# Reshaping a Nanobody Interface, One Trial at a Time

The target is a bacterial sensory transduction regulator family protein from Actinomycetes; the sequence used may be only one domain of it. The binder is a nanobody, a single antibody domain that recognizes its partner mainly through three loops, CDR1 to CDR3. Both chains are numbered sequentially from their first residue.

Target sequence: MRVEAFVCRKPDENHEGVYRFLLNRNRRLYGVAYTLDNVGDIYLVGRMSLASVDAEEIDRVLGQVLEAVDSDFNTLLELGFRSSIQKSGNGGCRAVNR

Starting design: EVQLVESGGGLVQAGGSLRLSCAASGSTDIVLLTGWYRQAPGKQRVVVASIRIDGTTSYSNSVKGRFTISRDNAKNTVYLQMNSLKPEDTAVYYCWLIYDNNFLYWGQGTQVTVSS

Predicted complex (target, then binder):
């Protein structure tokens, strides 16, 4: 089964810089990857077998997603939302919806 | 917009009990899998309990026999009953869920502090 986690909306600016960052991060992720949806919103996608799901499988997928978001969120803000941060202090990028 | 809101955290003495709640809103999709993870300062995130749509539960070894996960589908709420609490259970506890549309969500966390 595919598992998808929303990271943030389409960047306002510096799309090349953001996408290079995401592609480079994907090289260091295990079992999950950054992706774009049809409108350019940024997701993390992983795979989990629901039939064999146990604590280790959940830890692997969930831990990678959460660690990546925690590690990368401020960098995504700085790269793709700098103008919004200067205006409002916290920009338009929201880390993963709960 | 999907929101998960944890509650029930706080300060408790060792040997005590707390009950965490997580209310989910913003979706009519079916929850396939939901549970809790915790993170103490400077430590890895660890899934502590999960419950599947069929009611099957899973627990980490460190909490088996002390913690019980349950859910109330009518209220879209999952619970973690934490008994016989120890100082090593001190952490921020987060709920999470995966809907049948494959999307994963998690909450903002609630602090649990167990004093000796």
């Amino acid at each position: 089964m595919r598992v998808e986690a929303f990271v943030c909306r389409k960047p306002d600016e510096n799309h090349e810089g953001v996408y290079r960052f995401l592609l480079n991060r994907n090289r260091r992720l295990y079992g999950v990857a950054y992706t774009l949806d049809n409108v350019g919103d940024i997701y993390l996608v992983g795979r989990m077998s629901l039939a064999s799901v146990d604590a280790e499988e959940i830890d692997r997928v969930l831990g990678q997603v959460l660690e990546a978001v925690d590690s990368d969120f401020n960098t995504l803000l700085e790269l793709g939302f700098r103008s919004s941060i200067q205006k409002s202090g916290n920009g338009g990028c929201r880390a993963v919806n709960r | 917009e999907v929101q998960l809101v944890e509650s029930g955290g706080g300060l408790v003495q060792a040997g005590g009990s707390l009950r965490l709640s997580c209310a989910a809103s913003g979706s009519t999709d079916i929850v396939l899998l939901t549970g809790w993870y915790r993170q103490a300062p400077g430590k890895q995130r660890v899934v502590v309990a999960s419950i599947r749509i069929d009611g099957t539960t899973s627990y980490s070894n460190s909490v088996k026999g002390r913690f019980t996960i349950s859910r109330d589908n009518a209220k879209n709420t999952v619970y973690l009953q934490m008994n016989s609490l120890k100082p090593e259970d001190t952490a921020v506890y987060y709920c999470w869920l995966i809907y049948d549309n494959n999307f994963l969500y998690w909450g903002q966390g609630t602090q649990v502090t167990v004093s000796s």

All structures and outcomes here are computed by a prediction model, not measured, and real binding may differ.

The starting design lies across the target's first strand (M1 to A5) and the helices carrying I58, L62 and L66. From CDR3, binder L104 reaches V3, A5 and L62, W96 meets I58 and L62, and I98 meets M1, V3 and M48. Binder N102 and L104 also pair with target E4, backbone to backbone. In CDR1, L32 lies against M1 and L33 against I58. In CDR2, the R52 side chain hydrogen-bonds to the backbone of L50 and V53.

The framework takes part too. Binder W106 covers A5, V65, L66, V69 and V96, while R45 forms salt bridges with E67 and D70. The starting design is the first working design; each trial is compared with the working design of the moment.

## 1. F103A

Binder F103, in CDR3, rests against target E4 and Y43. The substitution F103A trims its large aromatic side chain to a single methyl group.

The modelled interaction gets weaker, so F103 stays. A103 has only a slight contact with E4 and none with Y43. The likely reason is size: alanine is too small to fill the space beside Y43.

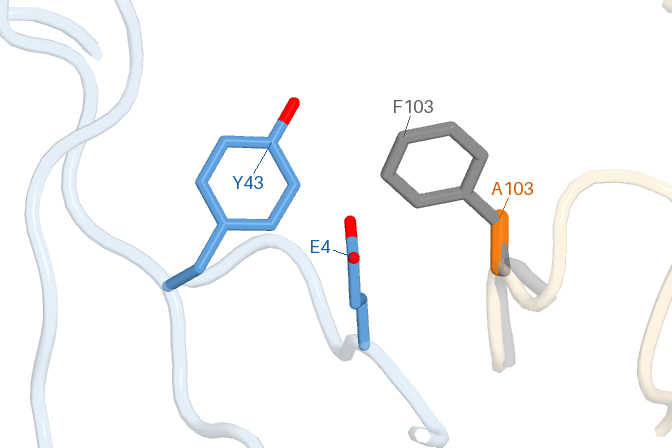
Close-up of F103A, with the old side chain in gray, the new one in orange and target residues E4 and Y43 in blue. Dashes in these pictures mark polar contacts in a single prediction; the discussion ignores those that don't recur across predictions.

## 2. S50K, R52Q and N102D

Two substitutions fall in CDR2. S50 grazes target I58, and the side chain of R52 holds the backbone of L50 and V53. The third is in CDR3, where N102 lies on R2 and pairs with E4 through its backbone. S50K adds a positive charge, R52Q removes one, and N102D adds a negative one.

Together they are predicted to destabilize the complex severely, and the working design is unchanged. The model no longer places the binder reliably, so no new contacts can be read. An acid at 102, close to target E4, may contribute through charge repulsion, but the trial cannot separate the three.

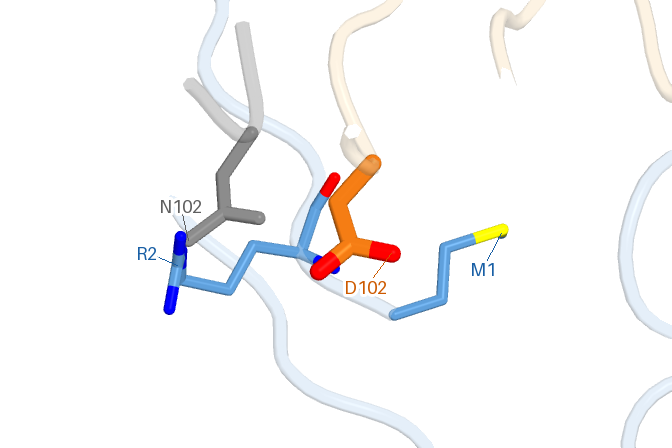
Close-up of N102D, with target residues M1 and R2.

## 3. I98Y, L104E and Y105V

All three positions are in CDR3. I98 touches M1, V3 and M48; L104 sits among V3, A5 and L62; Y105 has no steady contact with the target. I98Y brings in a larger aromatic ring, L104E an acid, and Y105V a smaller nonpolar side chain.

By the score this variant is far inferior, and none of it is kept. Its placement on the target becomes uncertain. A plausible cause is the charge of E104 facing a nonpolar patch, although I98Y and Y105V were not tested apart from it.

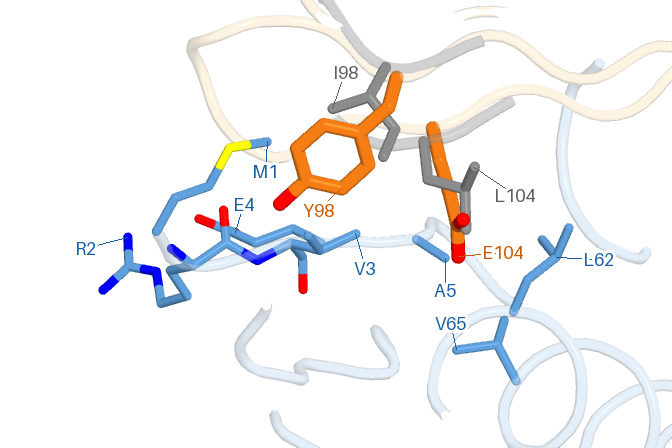
Close-up of I98Y and L104E, the variant laid onto the earlier design's pose, with target residues M1, R2, V3, E4, A5, L62 and V65.

## 4. L32G, S58N and F103L

L32G strips the CDR1 side chain that lies on M1. S58N enlarges a polar CDR2 residue that just brushes A55. F103L swaps the aromatic ring beside E4 and Y43 for a smaller nonpolar side chain.

The predicted effect is strongly negative, so all three original residues remain. No dependable arrangement emerges to compare. Losing the nonpolar side chain at 32 could matter, since glycine offers nothing to cover M1, but the result cannot be assigned to any one change.

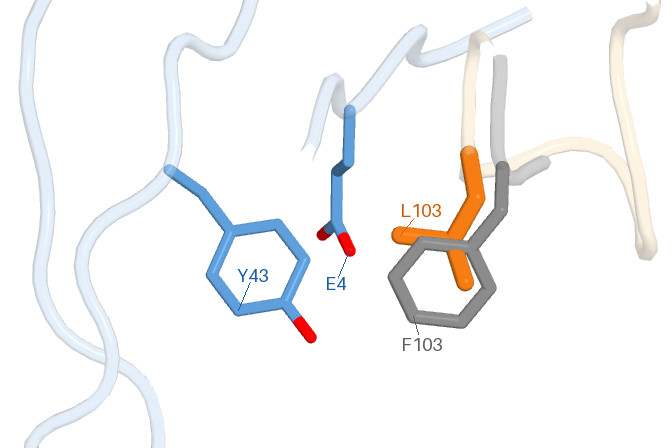
Close-up of F103L, with target residues E4 and Y43.

## 5. L32D

Here CDR1 changes alone. L32, which lies on target M1, becomes a short, negatively charged aspartate.

This single substitution is predicted to diminish binding greatly, and L32 is retained. The model loses confidence in how the two proteins meet. The probable reason is polarity: a charged group is a poor replacement for a nonpolar side chain against methionine.

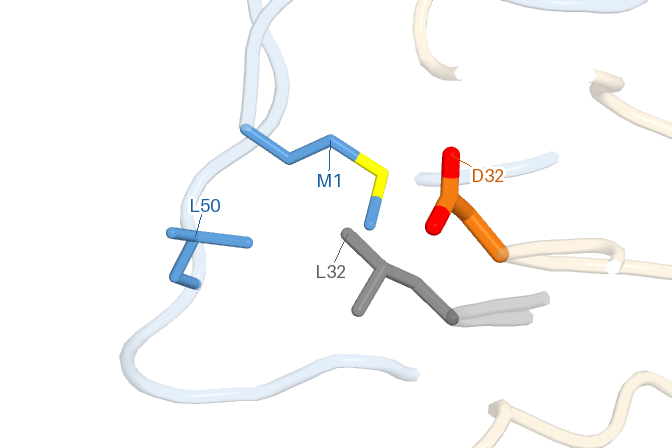
Close-up of L32D, with target residues M1 and L50.

## 6. R52I, N102I and L104R

R52I removes the side chain that hydrogen-bonds to the backbone of L50 and V53. N102I puts a nonpolar residue over R2, next to the backbone pairing with E4. L104R places a long, positively charged side chain where leucine meets V3, A5 and L62.

The complex is predicted to be strongly destabilized, and the working design stands. Again the binder has no trustworthy position. R104 would bring charge to a nonpolar surface, and I52 cannot make the side-chain hydrogen bonds of R52; either may contribute, but neither is isolated.

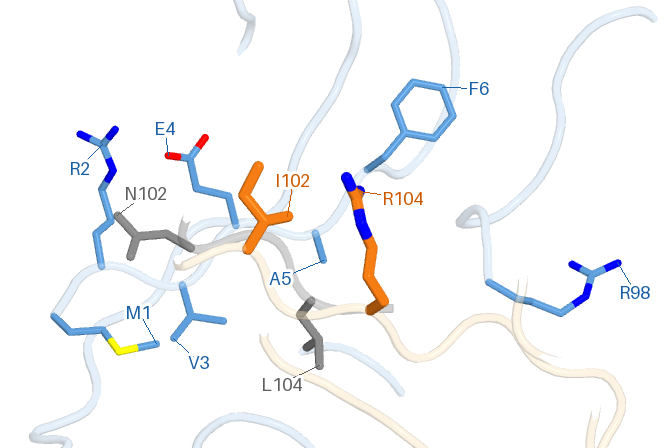
Close-up of L104R and N102I, the variant laid onto the earlier design's pose, with target residues M1, R2, V3, E4, A5, F6 and R98.

## 7. S50T, R52K and Y105R

S50T adds a methyl group to the residue that grazes I58. R52K keeps a long, positively charged side chain near the L50 and V53 backbone. Y105R exchanges an aromatic residue without steady contact for a charged one.

The modelled interaction gets stronger, and all three substitutions enter the working design. T50 now rests on A55 and I58. K52 hydrogen-bonds to the backbone of L50, A51 and V53, while R105 only skims E4 and N97. S58 also gains a hydrogen bond to the A55 backbone, though L32 and I98 lose their contact with M1. Fuller CDR2 contact probably helps, without showing which substitution matters most.

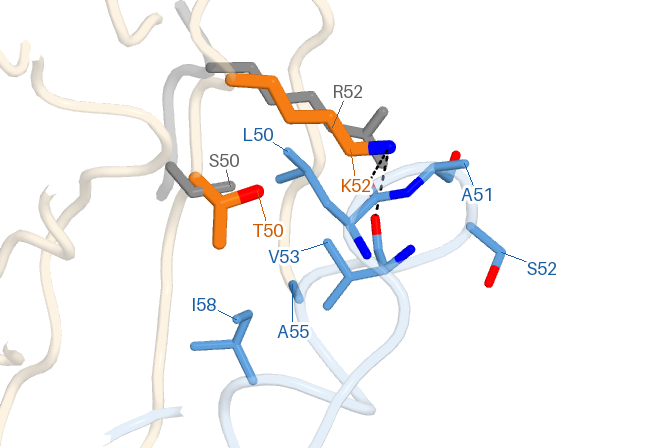
Close-up of R52K and S50T, with target residues L50, A51, S52, V53, A55 and I58.

## 8. T50G, Y59R and L104W

T50G deletes the side chain resting on A55 and I58. Y59R alters a CDR2 residue at the edge of A55. L104W puts a much bulkier aromatic group among V3, A5 and L62.

By the score the variant is far inferior, and T50, Y59 and L104 stay. This time the pose can be read. W104 reaches V65 and L66 as well, yet G50 has no steady contact and K52 loses its hydrogen bond to V53. The loss in CDR2 may outweigh the added contact in CDR3; more contact at one position does not guarantee a better complex.

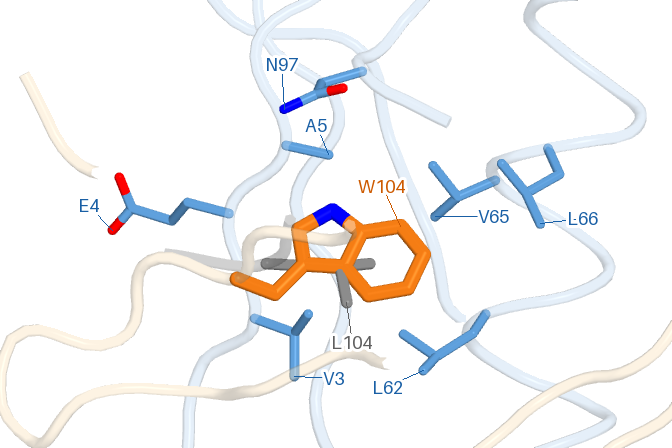
Close-up of L104W, with target residues V3, E4, A5, L62, V65, L66 and N97.

## 9. L32N, S58K and L104I

In the working design, L32 leans on target L50, and S58 meets D54 and hydrogen-bonds to the A55 backbone. L32N makes the first polar, and S58K makes the second long and charged. L104I is subtler, exchanging one nonpolar side chain for another of equal size but different branching.

Together they are predicted to diminish binding greatly, and none is adopted. No reliable interface remains to examine. The polar N32 is a reasonable suspect beside nonpolar L50, but this trial cannot say whether isoleucine at 104 would be tolerated alone.

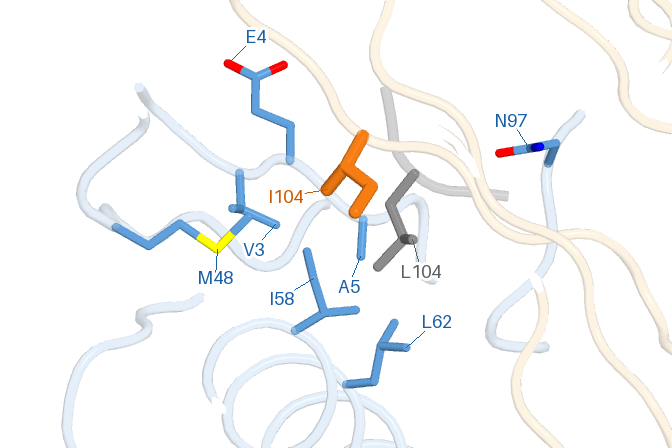
Close-up of L104I, with target residues V3, E4, A5, M48, I58, L62 and N97.

## 10. Y59F, F103M and R105Y

Y59F removes a hydroxyl group beside A55. F103M replaces the ring at E4 and Y43 with a flexible, nonpolar chain. R105Y trades a charged side chain that skims E4 and N97 for an aromatic one.

The predicted effect is positive, and the working design now carries F59, M103 and Y105. M103 still lies on E4 and Y43, F59 still only brushes A55, and Y105 lightly touches R94. L32 regains M1. These small shifts do not clearly explain the gain, which belongs to the set as a whole.

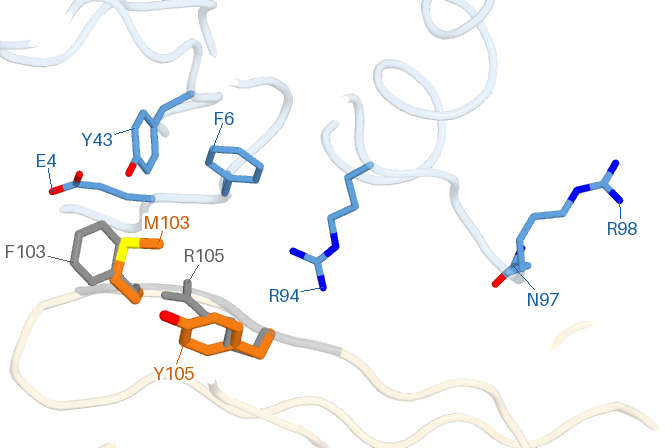
Close-up of F103M and R105Y, with target residues E4, F6, Y43, R94, N97 and R98.

## 11. M103N

M103, resting on target E4 and Y43, is replaced by asparagine, which is shorter and polar. Nothing else changes.

The substitution is predicted to destabilize the complex, so M103 is kept. N103 retains only slight contact with the same two residues. Its shorter, polar side chain probably covers this site less well than methionine.

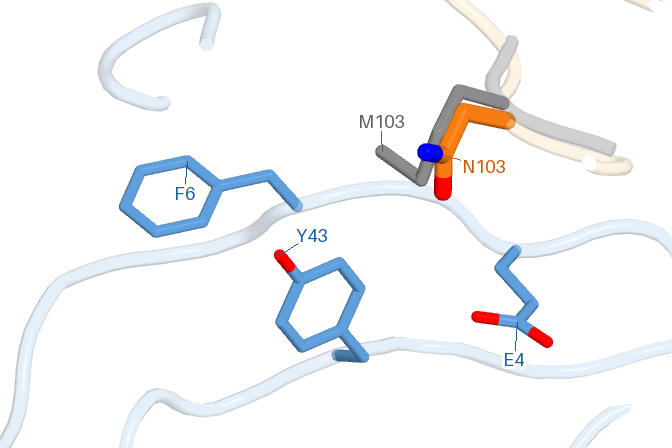
Close-up of M103N, with target residues E4, F6 and Y43.

## 12. L33F, S58W and Y105F

L33F enlarges the CDR1 side chain on I58. S58W replaces a small residue, in contact with D54 and A55, with a very large aromatic one. Y105F removes the hydroxyl from a residue that lightly touches R94.

The modelled interaction gets weaker, and the working design does not change. F33 spreads over M1, L50 and I58, and W58 still meets A55. However, V47 loses A55 and I58, and T50 loses A55. The added bulk may displace neighboring contacts, though the responsible substitution is not identified.

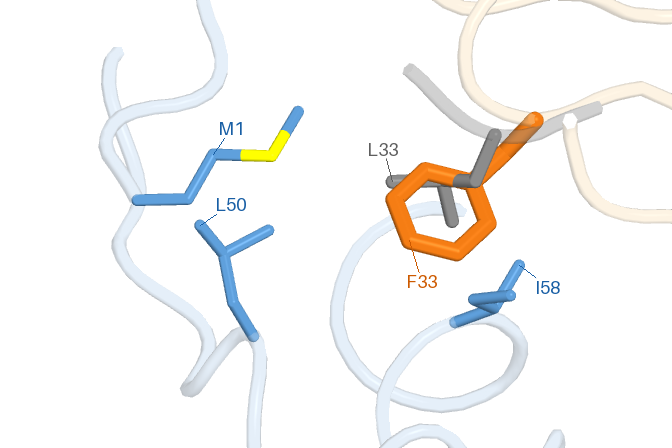
Close-up of L33F, with target residues M1, L50 and I58.

## 13. F59K, L104D and Y105K

F59K puts a positive charge at the edge of A55. L104D places an acid among V3, A5 and L62. Y105K introduces another positive charge near R94.

This combination is far inferior by the score and is not carried forward. The model gives no firm placement for it. Charge at 104 is again a likely problem against nonpolar neighbors, but the two lysines are confounded with it.

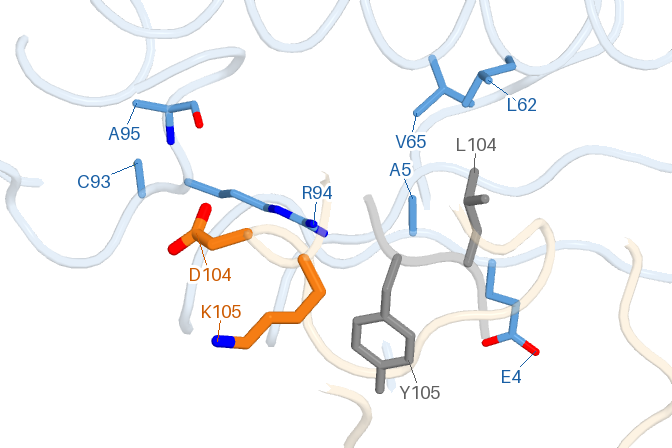
Close-up of L104D and Y105K, the variant laid onto the earlier design's pose, with target residues E4, A5, L62, V65, C93, R94 and A95.

## 14. L32I, K52N and N102D

L32I keeps a nonpolar side chain over M1. K52N shortens the residue that hydrogen-bonds to the L50, A51 and V53 backbone. N102D adds a negative charge where N102 lies on R2 and pairs with E4.

Binding is predicted to diminish, and L32, K52 and N102 remain. I32 still covers M1, and D102 keeps both its contact with R2 and its backbone pairing. N52, however, has no steady contact, and D102 sits near the like charge of E4. Those two changes probably contribute, in unknown shares.

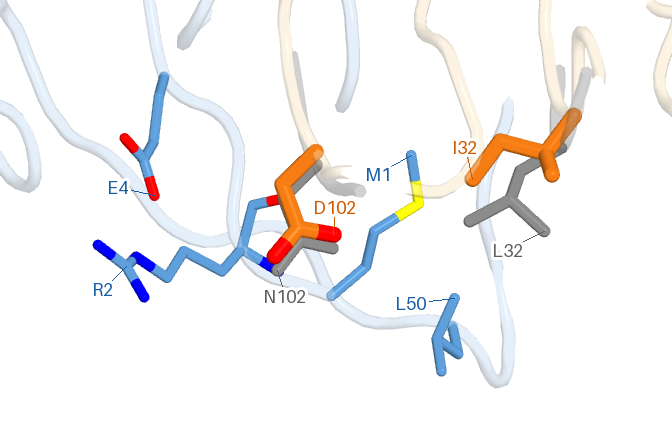
Close-up of N102D and L32I, with target residues M1, R2, E4 and L50.

## 15. L33P, K52H and N102D

L33P replaces the leucine on I58 with a rigid, ring-closed residue. K52H substitutes a shorter side chain for the lysine that binds the L50, A51 and V53 backbone. N102D again sets an acid near E4.

The predicted effect is strongly negative, and the working design is kept. No confident interface can be described. Histidine's shorter reach may cost the hydrogen bonds of K52, but the three substitutions cannot be disentangled.

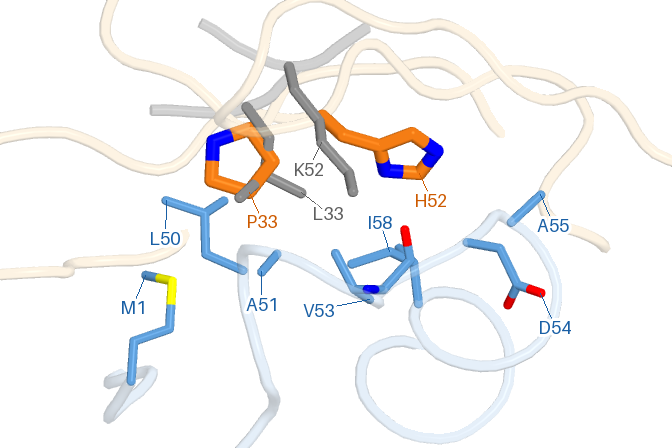
Close-up of K52H and L33P, the variant laid onto the earlier design's pose, with target residues M1, L50, A51, V53, D54, A55 and I58.

## 16. S58L

S58 touches D54 and A55 and hydrogen-bonds to the A55 backbone. S58L, made alone, gives up that polar group for a larger, nonpolar side chain.

The substitution is predicted to boost binding, and L58 joins the working design. It still lies on D54 and A55, without the hydrogen bond. L33 gains M1 and V47 gains L62, while V47 and T50 lose A55. A nonpolar side chain beside A55 probably repays the lost hydrogen bond.

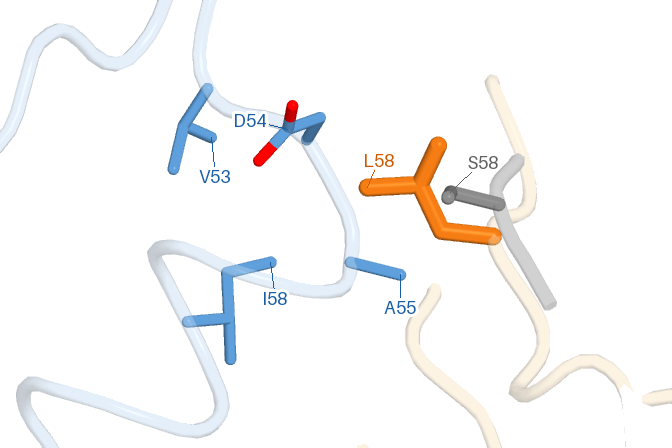
Close-up of S58L, with target residues V53, D54, A55 and I58.

## The best design

The design from the S58L trial is the overall best, and is predicted to bind far more strongly than the starting design. It differs by S50T, R52K, S58L, Y59F and F103M; position 105 has returned to tyrosine.

Final design: EVQLVESGGGLVQAGGSLRLSCAASGSTDIVLLTGWYRQAPGKQRVVVATIKIDGTTLFSNSVKGRFTISRDNAKNTVYLQMNSLKPEDTAVYYCWLIYDNNMLYWGQGTQVTVSS

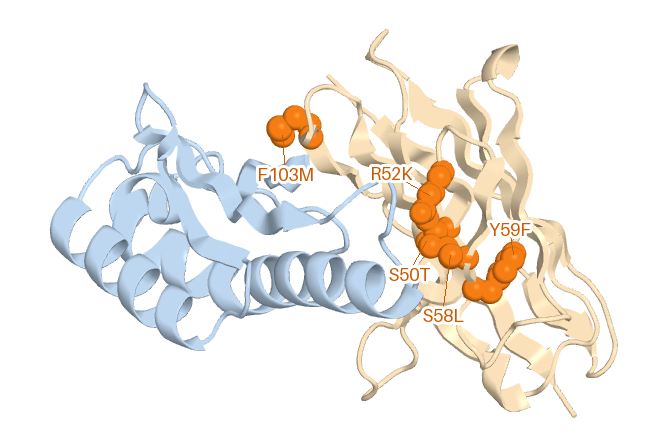
The whole final complex, with the target in pale blue, the binder in pale orange and the side chains that differ from the start as orange spheres.

## What this target wants from a binder

The predictions favor a nonpolar center with polar anchors around it. At binder position 104, leucine suits V3 and L62. Acids, arginine, tryptophan and isoleucine all appear in losing combinations, so keeping leucine is prudent, though no replacement was tested alone. At 32, a nonpolar side chain suits M1 and L50; aspartate is clearly disfavored by itself.

At 103, beside E4 and Y43, the predictions favor a sizable nonpolar side chain such as methionine. Alanine and asparagine each lose alone; leucine remains unresolved. At 58, leucine is favored next to D54 and A55, while tryptophan appears only in a losing set.

At 52, a long, positively charged side chain is favored for reaching the backbone of L50 and V53. Lysine belongs to a winning set; glutamine, isoleucine, asparagine and histidine occur only in losing ones. Threonine at 50 is a reasonable partner against I58. At 102, asparagine beside R2 and E4 is the safer choice, since aspartate brings like charge near E4, though its own cost was never isolated.

The framework contacts also deserve protection: R45 with E67 and D70, V47 with I58, D59 and L62, and W106 with A5, L66 and V69. Above all, the predictions advise against putting charge into the nonpolar center or judging a substitution only by how much surface it touches.